# Substitutions in an antibody Fv against HypC/HupF

The target was the hydrogenase assembly chaperone HypC/HupF from Sutterellaceae.

Target sequence: MCLAIPARITRVADDGRTAEADIGGIEKSIDVSLIDDPKPDDWVIVHVGFALNRISPEEAAETLKLINAEGGLS

Starting Fv: VH: EVQLQQSGAELVKPGASVKLSCTASGFSITNNFMHWVKQRPEKGLEWIGRIYPYVNLLKYDPKFQDKATITADTSSNTAYLQLSSLTSEDTAVYYCAGGEPLAMNYWGQGTTLTVSS VL: DIQMTQSPASLSASVGETVTITCRASGNIRYRLAWYQQKQGKSPQLLVYNADTLADGVPSRFSGSGSGTQYSLKINSLQPEDFGSYYCQHVSADSGTFGGGTKLEIK

Here is the predicted structure of the unmutated complex.
């Protein structure tokens, strides 16, 4: 199953195109080229390696709750 | 081969609504942005909005927020644009487009909408 | 909202000339820009994305450049098939705003 997963940006590269993000407790590199002015602590929805949109911390928590109820992140 | 096939030309009266369709073949719309674009000769290209169907993630240009409704049916691989309260200003060619997150790679052939009083 | 100002609105040139079309954003869009070509009676086609990356199959005589608020499309050695309209677009999760377009006509 290909999931759209909440991620918290931890660091943005100098070119503003890539970022490190915390995805389910694991830090991974993601593409943030669609996100205007990405910053550390922004929450985003990530699908197939791309940040698709910025989301609120509340939306992120709700989505993670649903994902964990469906069998968790792998 | 990727193809976006749009519904046929529409001739409608002011005040009515219309729903235009865009069916993809050669890729799934579920995991791709699908965009709608309006073109009048004197106005150029105007972005209406887009949808990411997998999570129903919608965004509209503010000018179209009260005019347009974008939906998708992933089972038929079809995106839709509904336009309400039509006026002569809505007479245009409407394109669907989609593909890669960073750009609009694939374009439909366009649907001509004529709103005639 | 970010507005895109494209210039010139129209341009006349001869085959073999080099032309440049510019697009200015009302705020820093940090390379989030695409260029499209539209020939008369046809759908638009992607030329450039990420400001400077050529789309697959686009001839190398096309190039994009720029940063911040100022971006350009350059067409070297114009060919007969290059005449038509050109559009820039700010592409992000929150925006898809197009510039006003440039009609490139044969002189």
């Amino acid at each position: 199953m290909c999931l759209a997963i909440p991620a918290r940006i931890t660091r943005v590269a100098d070119d503003g195109r890539t970022a490190e993000a915390d995805i389910g407790g694991i830090e991974k590199s993601i593409d943030v080229s669609l996100i205007d002015d990405p910053k550390p602590d922004d929450w985003v929805i990530v699908h197939v390696g791309f940040a698709l949109n910025r989301i609120s911390p509340e939306e992120a928590a709700e989505t993670l709750k649903l994902i964990n109820a469906e069998g968790g992140l792998s | 081969e990727v193809q976006l096939q749009q519904s046929g030309a529409e001739l409608v009266k002011p005040g009515a609504s219309v729903k235009l369709s865009c069916t993809a073949s050669g890729f799934s719309i579920t995991n791709n942005f699908m965009h709608w674009v309006k073109q009048r000769p004197e106005k150029g290209l105007e972005w209406i909005g887009r949808i990411y169907p997998y999570v129903n993630l919608l965004k509209y240009d503010p000018k179209f927020q009260d005019k347009a409704t974008i939906t998708a049916d992933t089972s038929s691989n079809t995106a839709y644009l509904q336009l309400s309260s039509l006026t002569s200003e809505d007479t245009a060619v409407y394109y669907c487009a989609g593909g890669e997150p960073l750009a609009m790679n694939y374009w439909g052939q366009g649907t001509t909408l004529t709103v005639s009083s | 909202d970010i507005q895109m100002t494209q210039s010139p609105a129209s341009l006349s040139a001869s085959v073999g000339e080099t032309v440049t079309i510019t697009c200015r954003a009302s705020g820093n869009i940090r390379y989030r820009l695409a260029w499209y070509q539209q020939k008369q009676g046809k759908s638009p086609q992607l030329l450039v994305y990420n400001a400077d990356t050529l789309a697959d199959g686009v001839p190398s005589r096309f190039s994009g450049s720029g940063s911040g608020t100022q971006y350009s499309l350059k067409i070297n050695s114009l060919q007969p098939e290059d005449f038509g309209s050109y559009y820039c677009q700010h592409v992000s999760a929150d925006s898809g705003t197009f510039g006003g377009g440039t009609k490139l006509e044969i002189k």

The site spanned loops around Asp14–Arg17 and Val32–Asp36, strand residues between Ile45 and Arg54, and the edge of a helix. Binder residues carry H: (heavy) or L: (light) and are numbered sequentially along each chain; unprefixed residues are the target's. All structures and outcomes here were computed, and none was measured.

Each design was built from, and compared with, the best design so far.

## Design 1

H:Leu102 to Trp replaced a residue lying against Ser33, Leu34 and Phe50. L:Arg32 to Phe replaced one hydrogen-bonded to the backbone of Gly16, Val32, Ser33 and Ile35. Predicted binding was weaker, with no reliable pose. Phenylalanine cannot donate those bonds, although the bulky tryptophan may also have contributed.

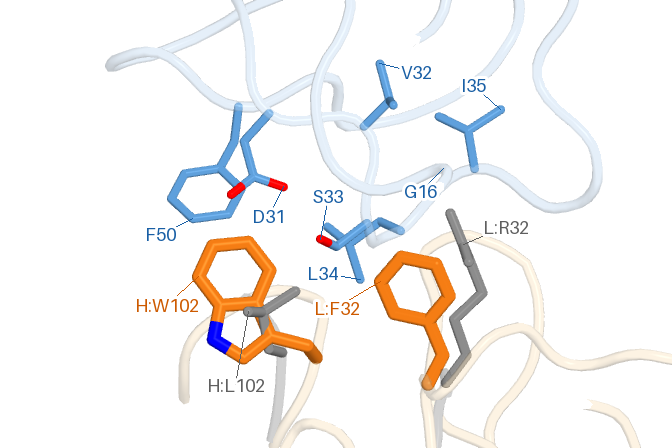
L:Arg32 to Phe and H:Leu102 to Trp are overlaid on the earlier pose near Ser33, Leu34 and Phe50, with old side chains gray, new ones orange and target residues blue. Here and below, any dashes link polar atoms that lie close in one sampled model; the description keeps to bonds found in a majority of the models.

## Design 2

H:Asn31 to Thr altered a contact with His47. H:Tyr54 to Gln removed a ring that touched Leu3, Ala4 and His47 and hydrogen-bonded to the Cys2 backbone. Predicted binding was essentially unchanged. Threonine still met His47 and glutamine kept the bond, suggesting that the ring's packing was dispensable here.

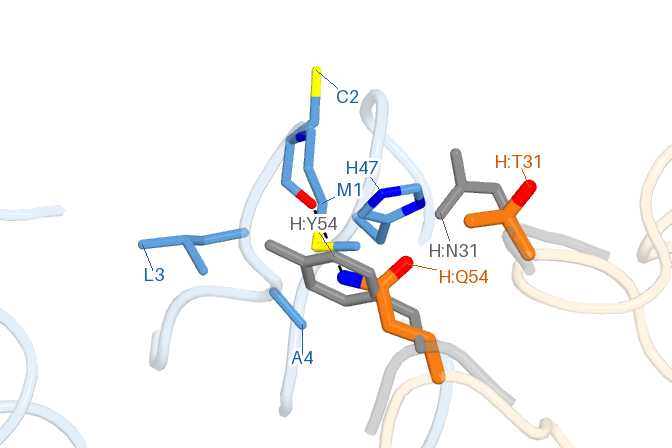
H:Tyr54 to Gln and H:Asn31 to Thr appear with Cys2, Leu3, Ala4 and His47.

## Design 3

H:Leu102 to Arg and L:Arg32 to Thr revisited the Phe50 contact and the backbone bonds around Ser33. Expected affinity held level. H:Arg102 touched Phe50 but approached the like-charged Arg17, while L:Thr32 only contacted Ser33. L:Arg30 gained bonds to the Gly16 and Ile35 backbone, perhaps standing in for the missing arginine.

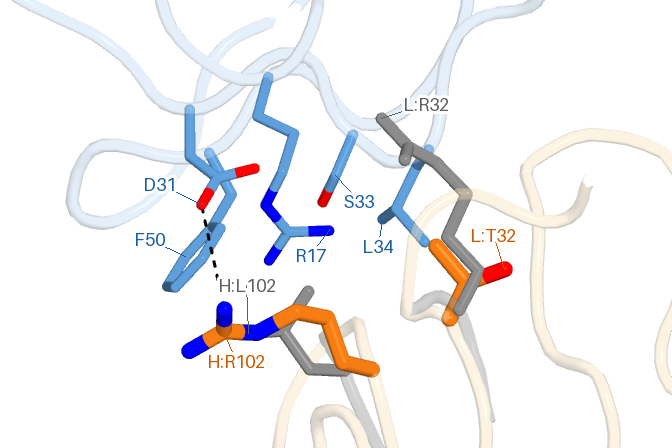
L:Arg32 to Thr and H:Leu102 to Arg are shown near Arg17, Ser33 and Phe50, with the old binder overlaid on the new pose.

## Design 4

H:Val55 to Leu enlarged a side chain that only grazed Ala4. The substitution was expected to reduce affinity, and the binder could not be placed confidently. The contacts offered no explanation.

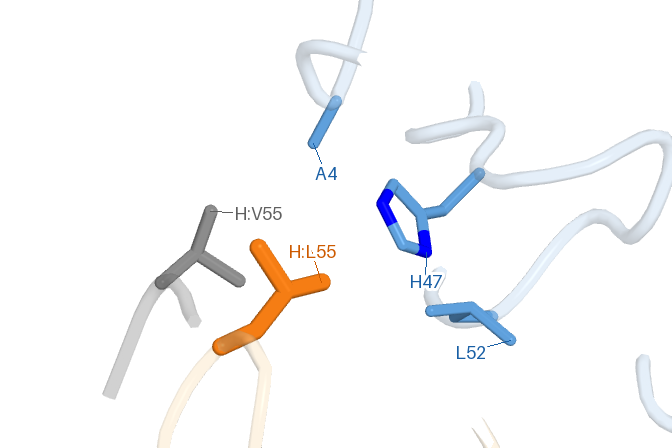
H:Val55 to Leu is shown with Ala4, His47 and Leu52.

## Design 5

H:Tyr52 to Trp and H:Tyr54 to Phe changed neighboring rings. The first had rested on Leu52 and hydrogen-bonded to His47; the second had bonded to the Cys2 backbone. Predicted binding was much weaker and the pose uncertain. Losing both hydroxyls, or crowding by tryptophan, could have been responsible.

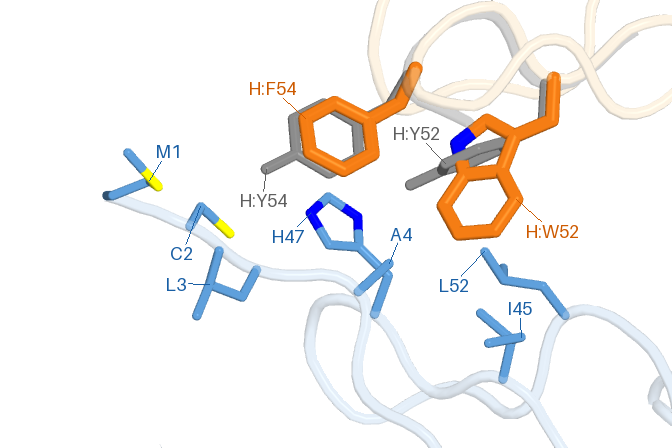
H:Tyr54 to Phe and H:Tyr52 to Trp are overlaid on the earlier pose beside Cys2, His47 and Leu52.

## Design 6

H:Phe33 to Asn removed a ring lying against Leu34 and Leu52. L:Ala93 to Ser changed a residue that touched Leu34 and Asn53 and shared a backbone hydrogen bond with Leu34. The pair was expected to enhance affinity greatly, and both were carried forward.

H:Asn33 hydrogen-bonded to Asn53 and the Leu52 backbone, and L:Ser93 added a bond to the Leu34 backbone. H:Tyr52 traded His47 for Ile45 and Asn53, while H:Tyr54 moved its bond from Cys2 to Ala4. Small polar side chains plausibly suited the accessible backbone here.

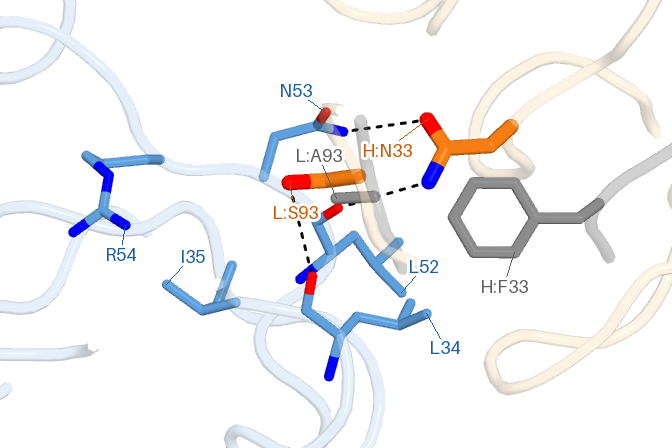
L:Ala93 to Ser and H:Phe33 to Asn appear with Leu34, Leu52 and Asn53.

## Design 7

L:Ser95 to His lengthened a residue that scarcely reached Asp36. Predicted binding stayed about the same, so the substitution was set aside. The histidine hydrogen-bonded to Asp36, but L:His90 lost its bond there and L:Asp94 brought a like charge close, probably cancelling any gain.

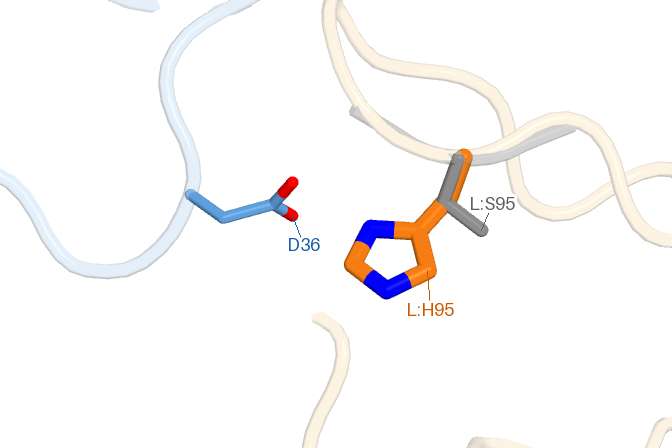
L:Ser95 to His is shown beside Asp36.

## Design 8

H:Asn31 to Asp and H:Leu102 to Arg put charges at the contacts with His47 and Phe50, respectively. This was expected to reduce affinity sharply, and no dependable pose emerged. H:Arg102 had been tolerated in Design 3, so the aspartate or the different surroundings may have mattered.

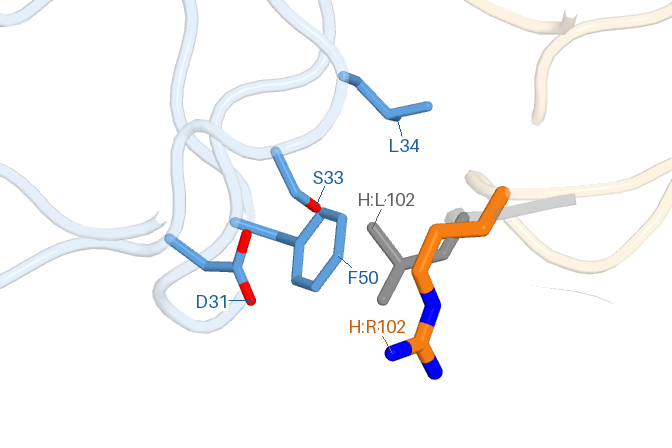
H:Leu102 to Arg is shown near Ser33, Leu34 and Phe50.

## Design 9

H:Arg50 to Lys changed a hydrogen-bond donor to Asn53. H:Val55 to Leu and L:Ser95 to His extended residues that brushed Thr63 and Asp36, respectively. Predicted binding was stronger, and all three were kept.

Lysine preserved the Asn53 bond, leucine reached Ile45, and histidine again replaced L:His90 at Asp36. Unlike in Design 4, leucine had an identifiable hydrophobic partner, possibly because of the Design 6 rearrangement, but its contribution was not isolated.

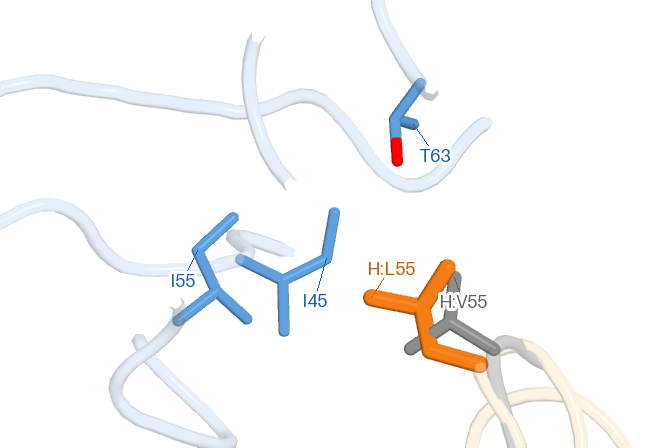
H:Val55 to Leu appears with Ile45, Ile55 and Thr63.

## Design 10

H:Tyr52 to Ser removed the ring resting on Ile45, Leu52 and Asn53. Predicted binding became far weaker, without a trustworthy pose. Serine was presumably too small to cover this largely hydrophobic strand surface.

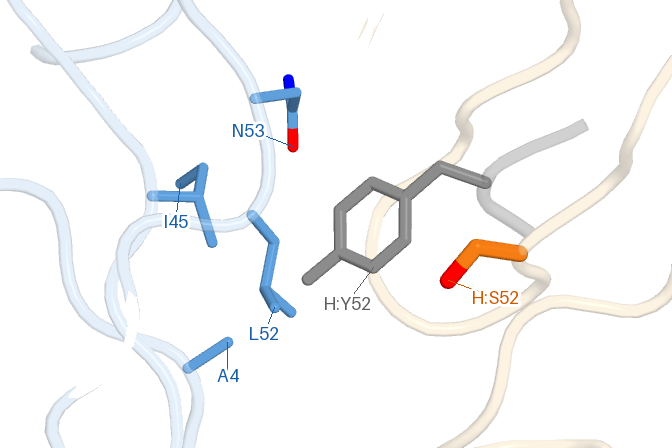
H:Tyr52 to Ser is shown against Ile45, Leu52 and Asn53.

## Design 11

L:Asn50 to Phe replaced a residue in marginal contact with Arg17 and Ser33. It was expected to enhance affinity and joined the best design so far. The ring settled against both residues, while L:Tyr31 lost its Arg17 contact. An aromatic face can lie favorably along arginine, which may explain the gain.

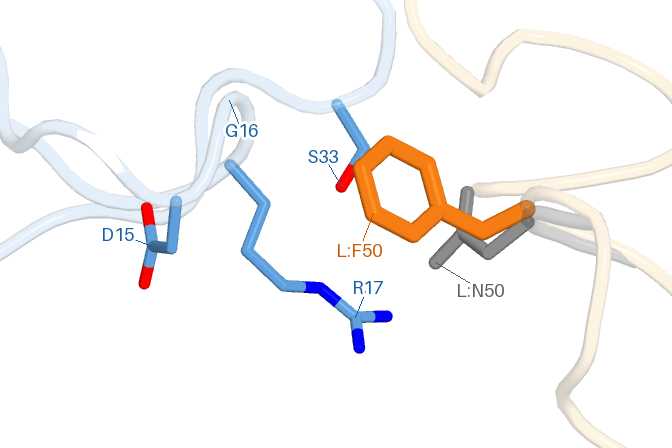
L:Asn50 to Phe appears beside Arg17 and Ser33.

## Design 12

H:Tyr52 to Asn removed the ring over Ile45 and Leu52, L:Arg32 to Asn shortened the backbone-binding side chain, and L:Phe50 to Tyr added a hydroxyl near Arg17. Predicted binding was much weaker, and the pose was unresolved. Given Design 10, losing H:Tyr52 might alone have sufficed.

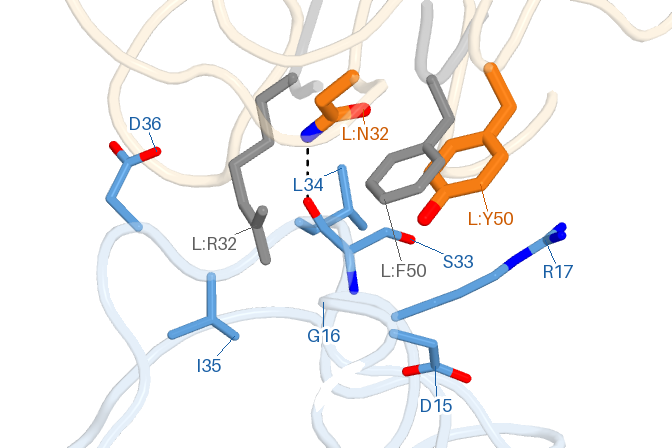
L:Arg32 to Asn and L:Phe50 to Tyr are shown near Gly16, Arg17, Ser33 and Ile35.

## Design 13

H:Leu57 to Arg altered a contact with Asn53, L:Tyr31 to Glu a faint one with Asp15, and L:Phe50 to Leu the packing against Arg17 and Ser33. Together they were expected to reduce affinity substantially.

H:Arg57 formed a salt bridge with Glu59 and bonded to the Arg54 backbone. However, L:Leu50 kept only Ser33, L:Glu31 hardly reached Arg17, and L:Arg30 left Asp14 and Gly16 for a salt bridge with Asp37. The new charge pairs apparently did not offset the losses along the Asp14–Arg17 loop.

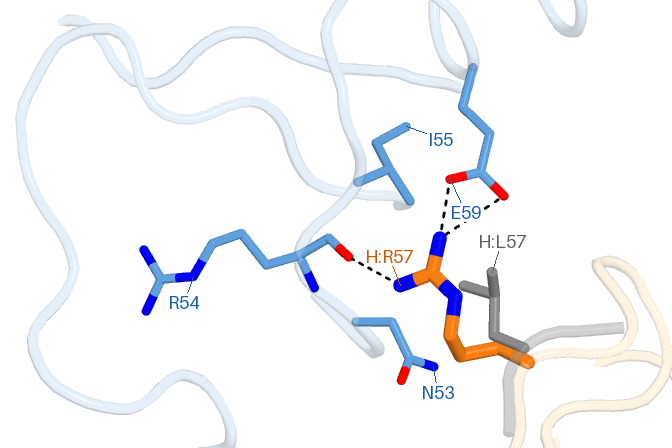
H:Leu57 to Arg appears with Asn53, Arg54 and Glu59.

## Design 14

L:Ser93 to Ala removed the hydroxyl bonded to the Leu34 backbone. Expected affinity was comparable, and serine stayed. Alanine retained the backbone-to-backbone bond and the Asn53 contact. The hydroxyl thus seemed optional, pointing to H:Asn33 as the likelier source of the Design 6 gain.

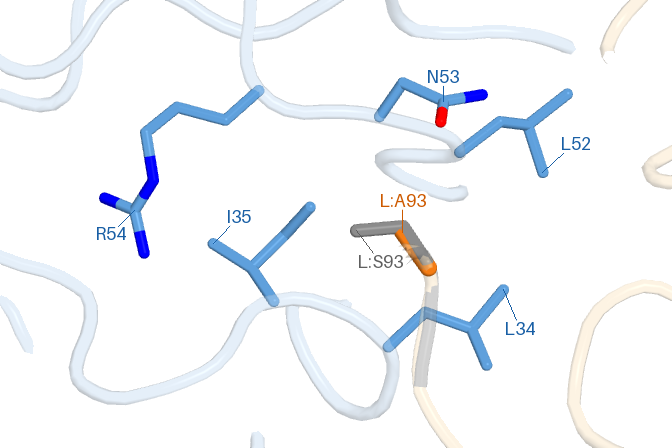
L:Ser93 to Ala is shown with Leu34 and Asn53.

## Design 15

L:Arg32 to Tyr replaced the donor to the backbone around Ser33, and L:Phe50 to Tyr modified the ring against Arg17 and Ser33. Predicted binding was far weaker. L:Tyr50 kept those contacts. L:Tyr32 lay along Ser33–Asp36 but bonded only to Ile35, and L:Arg30 lost Asp14. The extra packing probably could not replace arginine's hydrogen bonds.

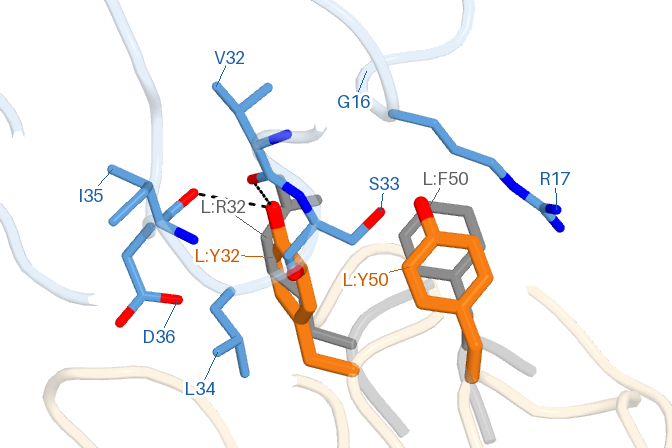
L:Arg32 to Tyr and L:Phe50 to Tyr appear with Arg17 and Val32–Asp36.

## Design 16

H:Asn31 to Phe changed the His47 contact, and L:Arg32 to Pro again removed the backbone-binding side chain. The combination was expected to reduce affinity severely. Phenylalanine met Leu3 and Ala4, while proline merely skimmed Ser33 and Asp36. The bonds from H:Asn33 to Leu52 and L:Arg30 to Asp14 also vanished, suggesting disruption across both chains.

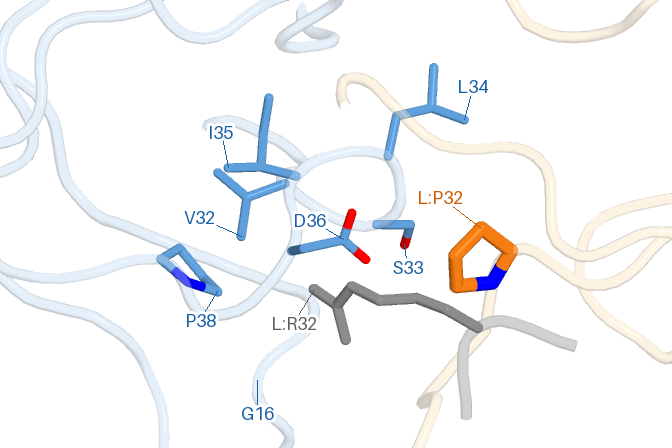
L:Arg32 to Pro is shown near Gly16, Ser33, Ile35 and Asp36.

## Design 17

L:Ser93 to Arg put a long, charged side chain at the contact with Leu34 and Asn53. Predicted binding was much weaker, with no credible placement. Since alanine and serine both fitted, crowding was a likely cause.

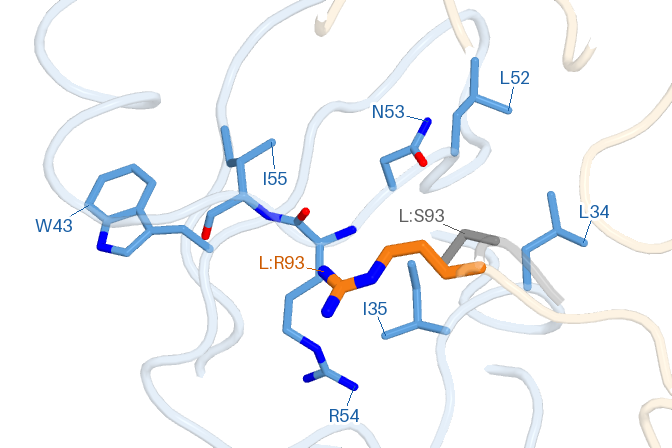
L:Ser93 to Arg is overlaid on the earlier pose among Leu34, Asn53 and Arg54.

## Design 18

H:Tyr54 to His shrank a ring that now lay against Ala4 and Thr63. Predicted binding was weaker. Histidine only grazed Ala4 and missed Thr63. Glutamine had been tolerated before the Design 6 rearrangement, so tyrosine's reach may have mattered only afterwards.

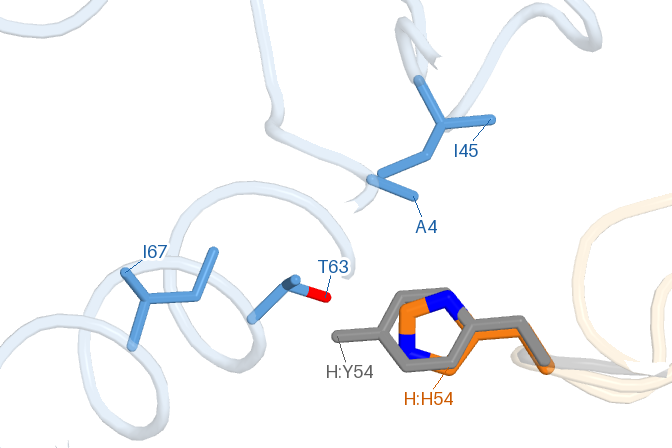
H:Tyr54 to His appears with Ala4, Ile45, Thr63 and Ile67.

## The final design

Design 11 was the best overall, with a confidently modelled interface and much stronger predicted binding than the start. It carried H:Phe33 to Asn, H:Arg50 to Lys, H:Val55 to Leu, L:Asn50 to Phe, L:Ala93 to Ser and L:Ser95 to His.

Final Fv: VH: EVQLQQSGAELVKPGASVKLSCTASGFSITNNNMHWVKQRPEKGLEWIGKIYPYLNLLKYDPKFQDKATITADTSSNTAYLQLSSLTSEDTAVYYCAGGEPLAMNYWGQGTTLTVSS VL: DIQMTQSPASLSASVGETVTITCRASGNIRYRLAWYQQKQGKSPQLLVYFADTLADGVPSRFSGSGSGTQYSLKINSLQPEDFGSYYCQHVSSDHGTFGGGTKLEIK

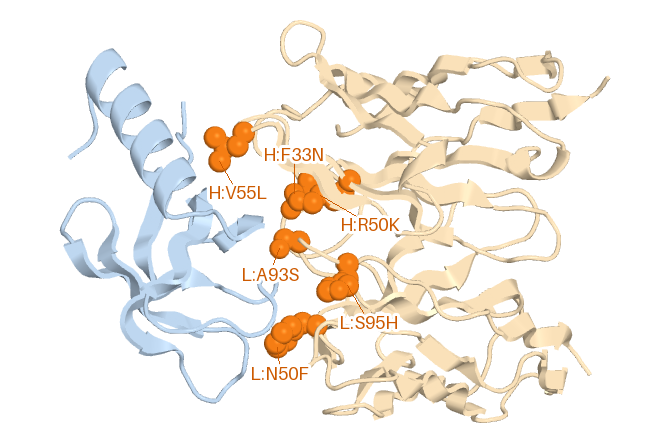
The final complex shows the target in pale blue, the binder in pale orange and the substituted side chains as orange spheres.

## What this target wants from a binder

The predictions favored hydrogen bonds to the target's backbone, flanked by aromatic packing. L:Arg32 bonded to Gly16, Val32, Ser33 and Ile35, L:Arg30 to Asp14, and H:Asn33 to Leu52 as well as the Asn53 side chain. The preferred rings were H:Tyr52 over Ile45 and Leu52, H:Tyr54 against Ala4 and Thr63, and L:Phe50 beside Arg17. L:93 needed a small residue, serine or alanine, with its backbone bonded to Leu34. H:Lys50, H:Leu55 and L:His95 were favored only as a group.

The predictions argued against shrinking H:Tyr52 or H:Tyr54, placing a large side chain at L:93, and trading loop contacts for salt bridges elsewhere. Replacing L:Arg32, tested only in combinations, was tolerated only when L:Arg30 took over some of its backbone bonds.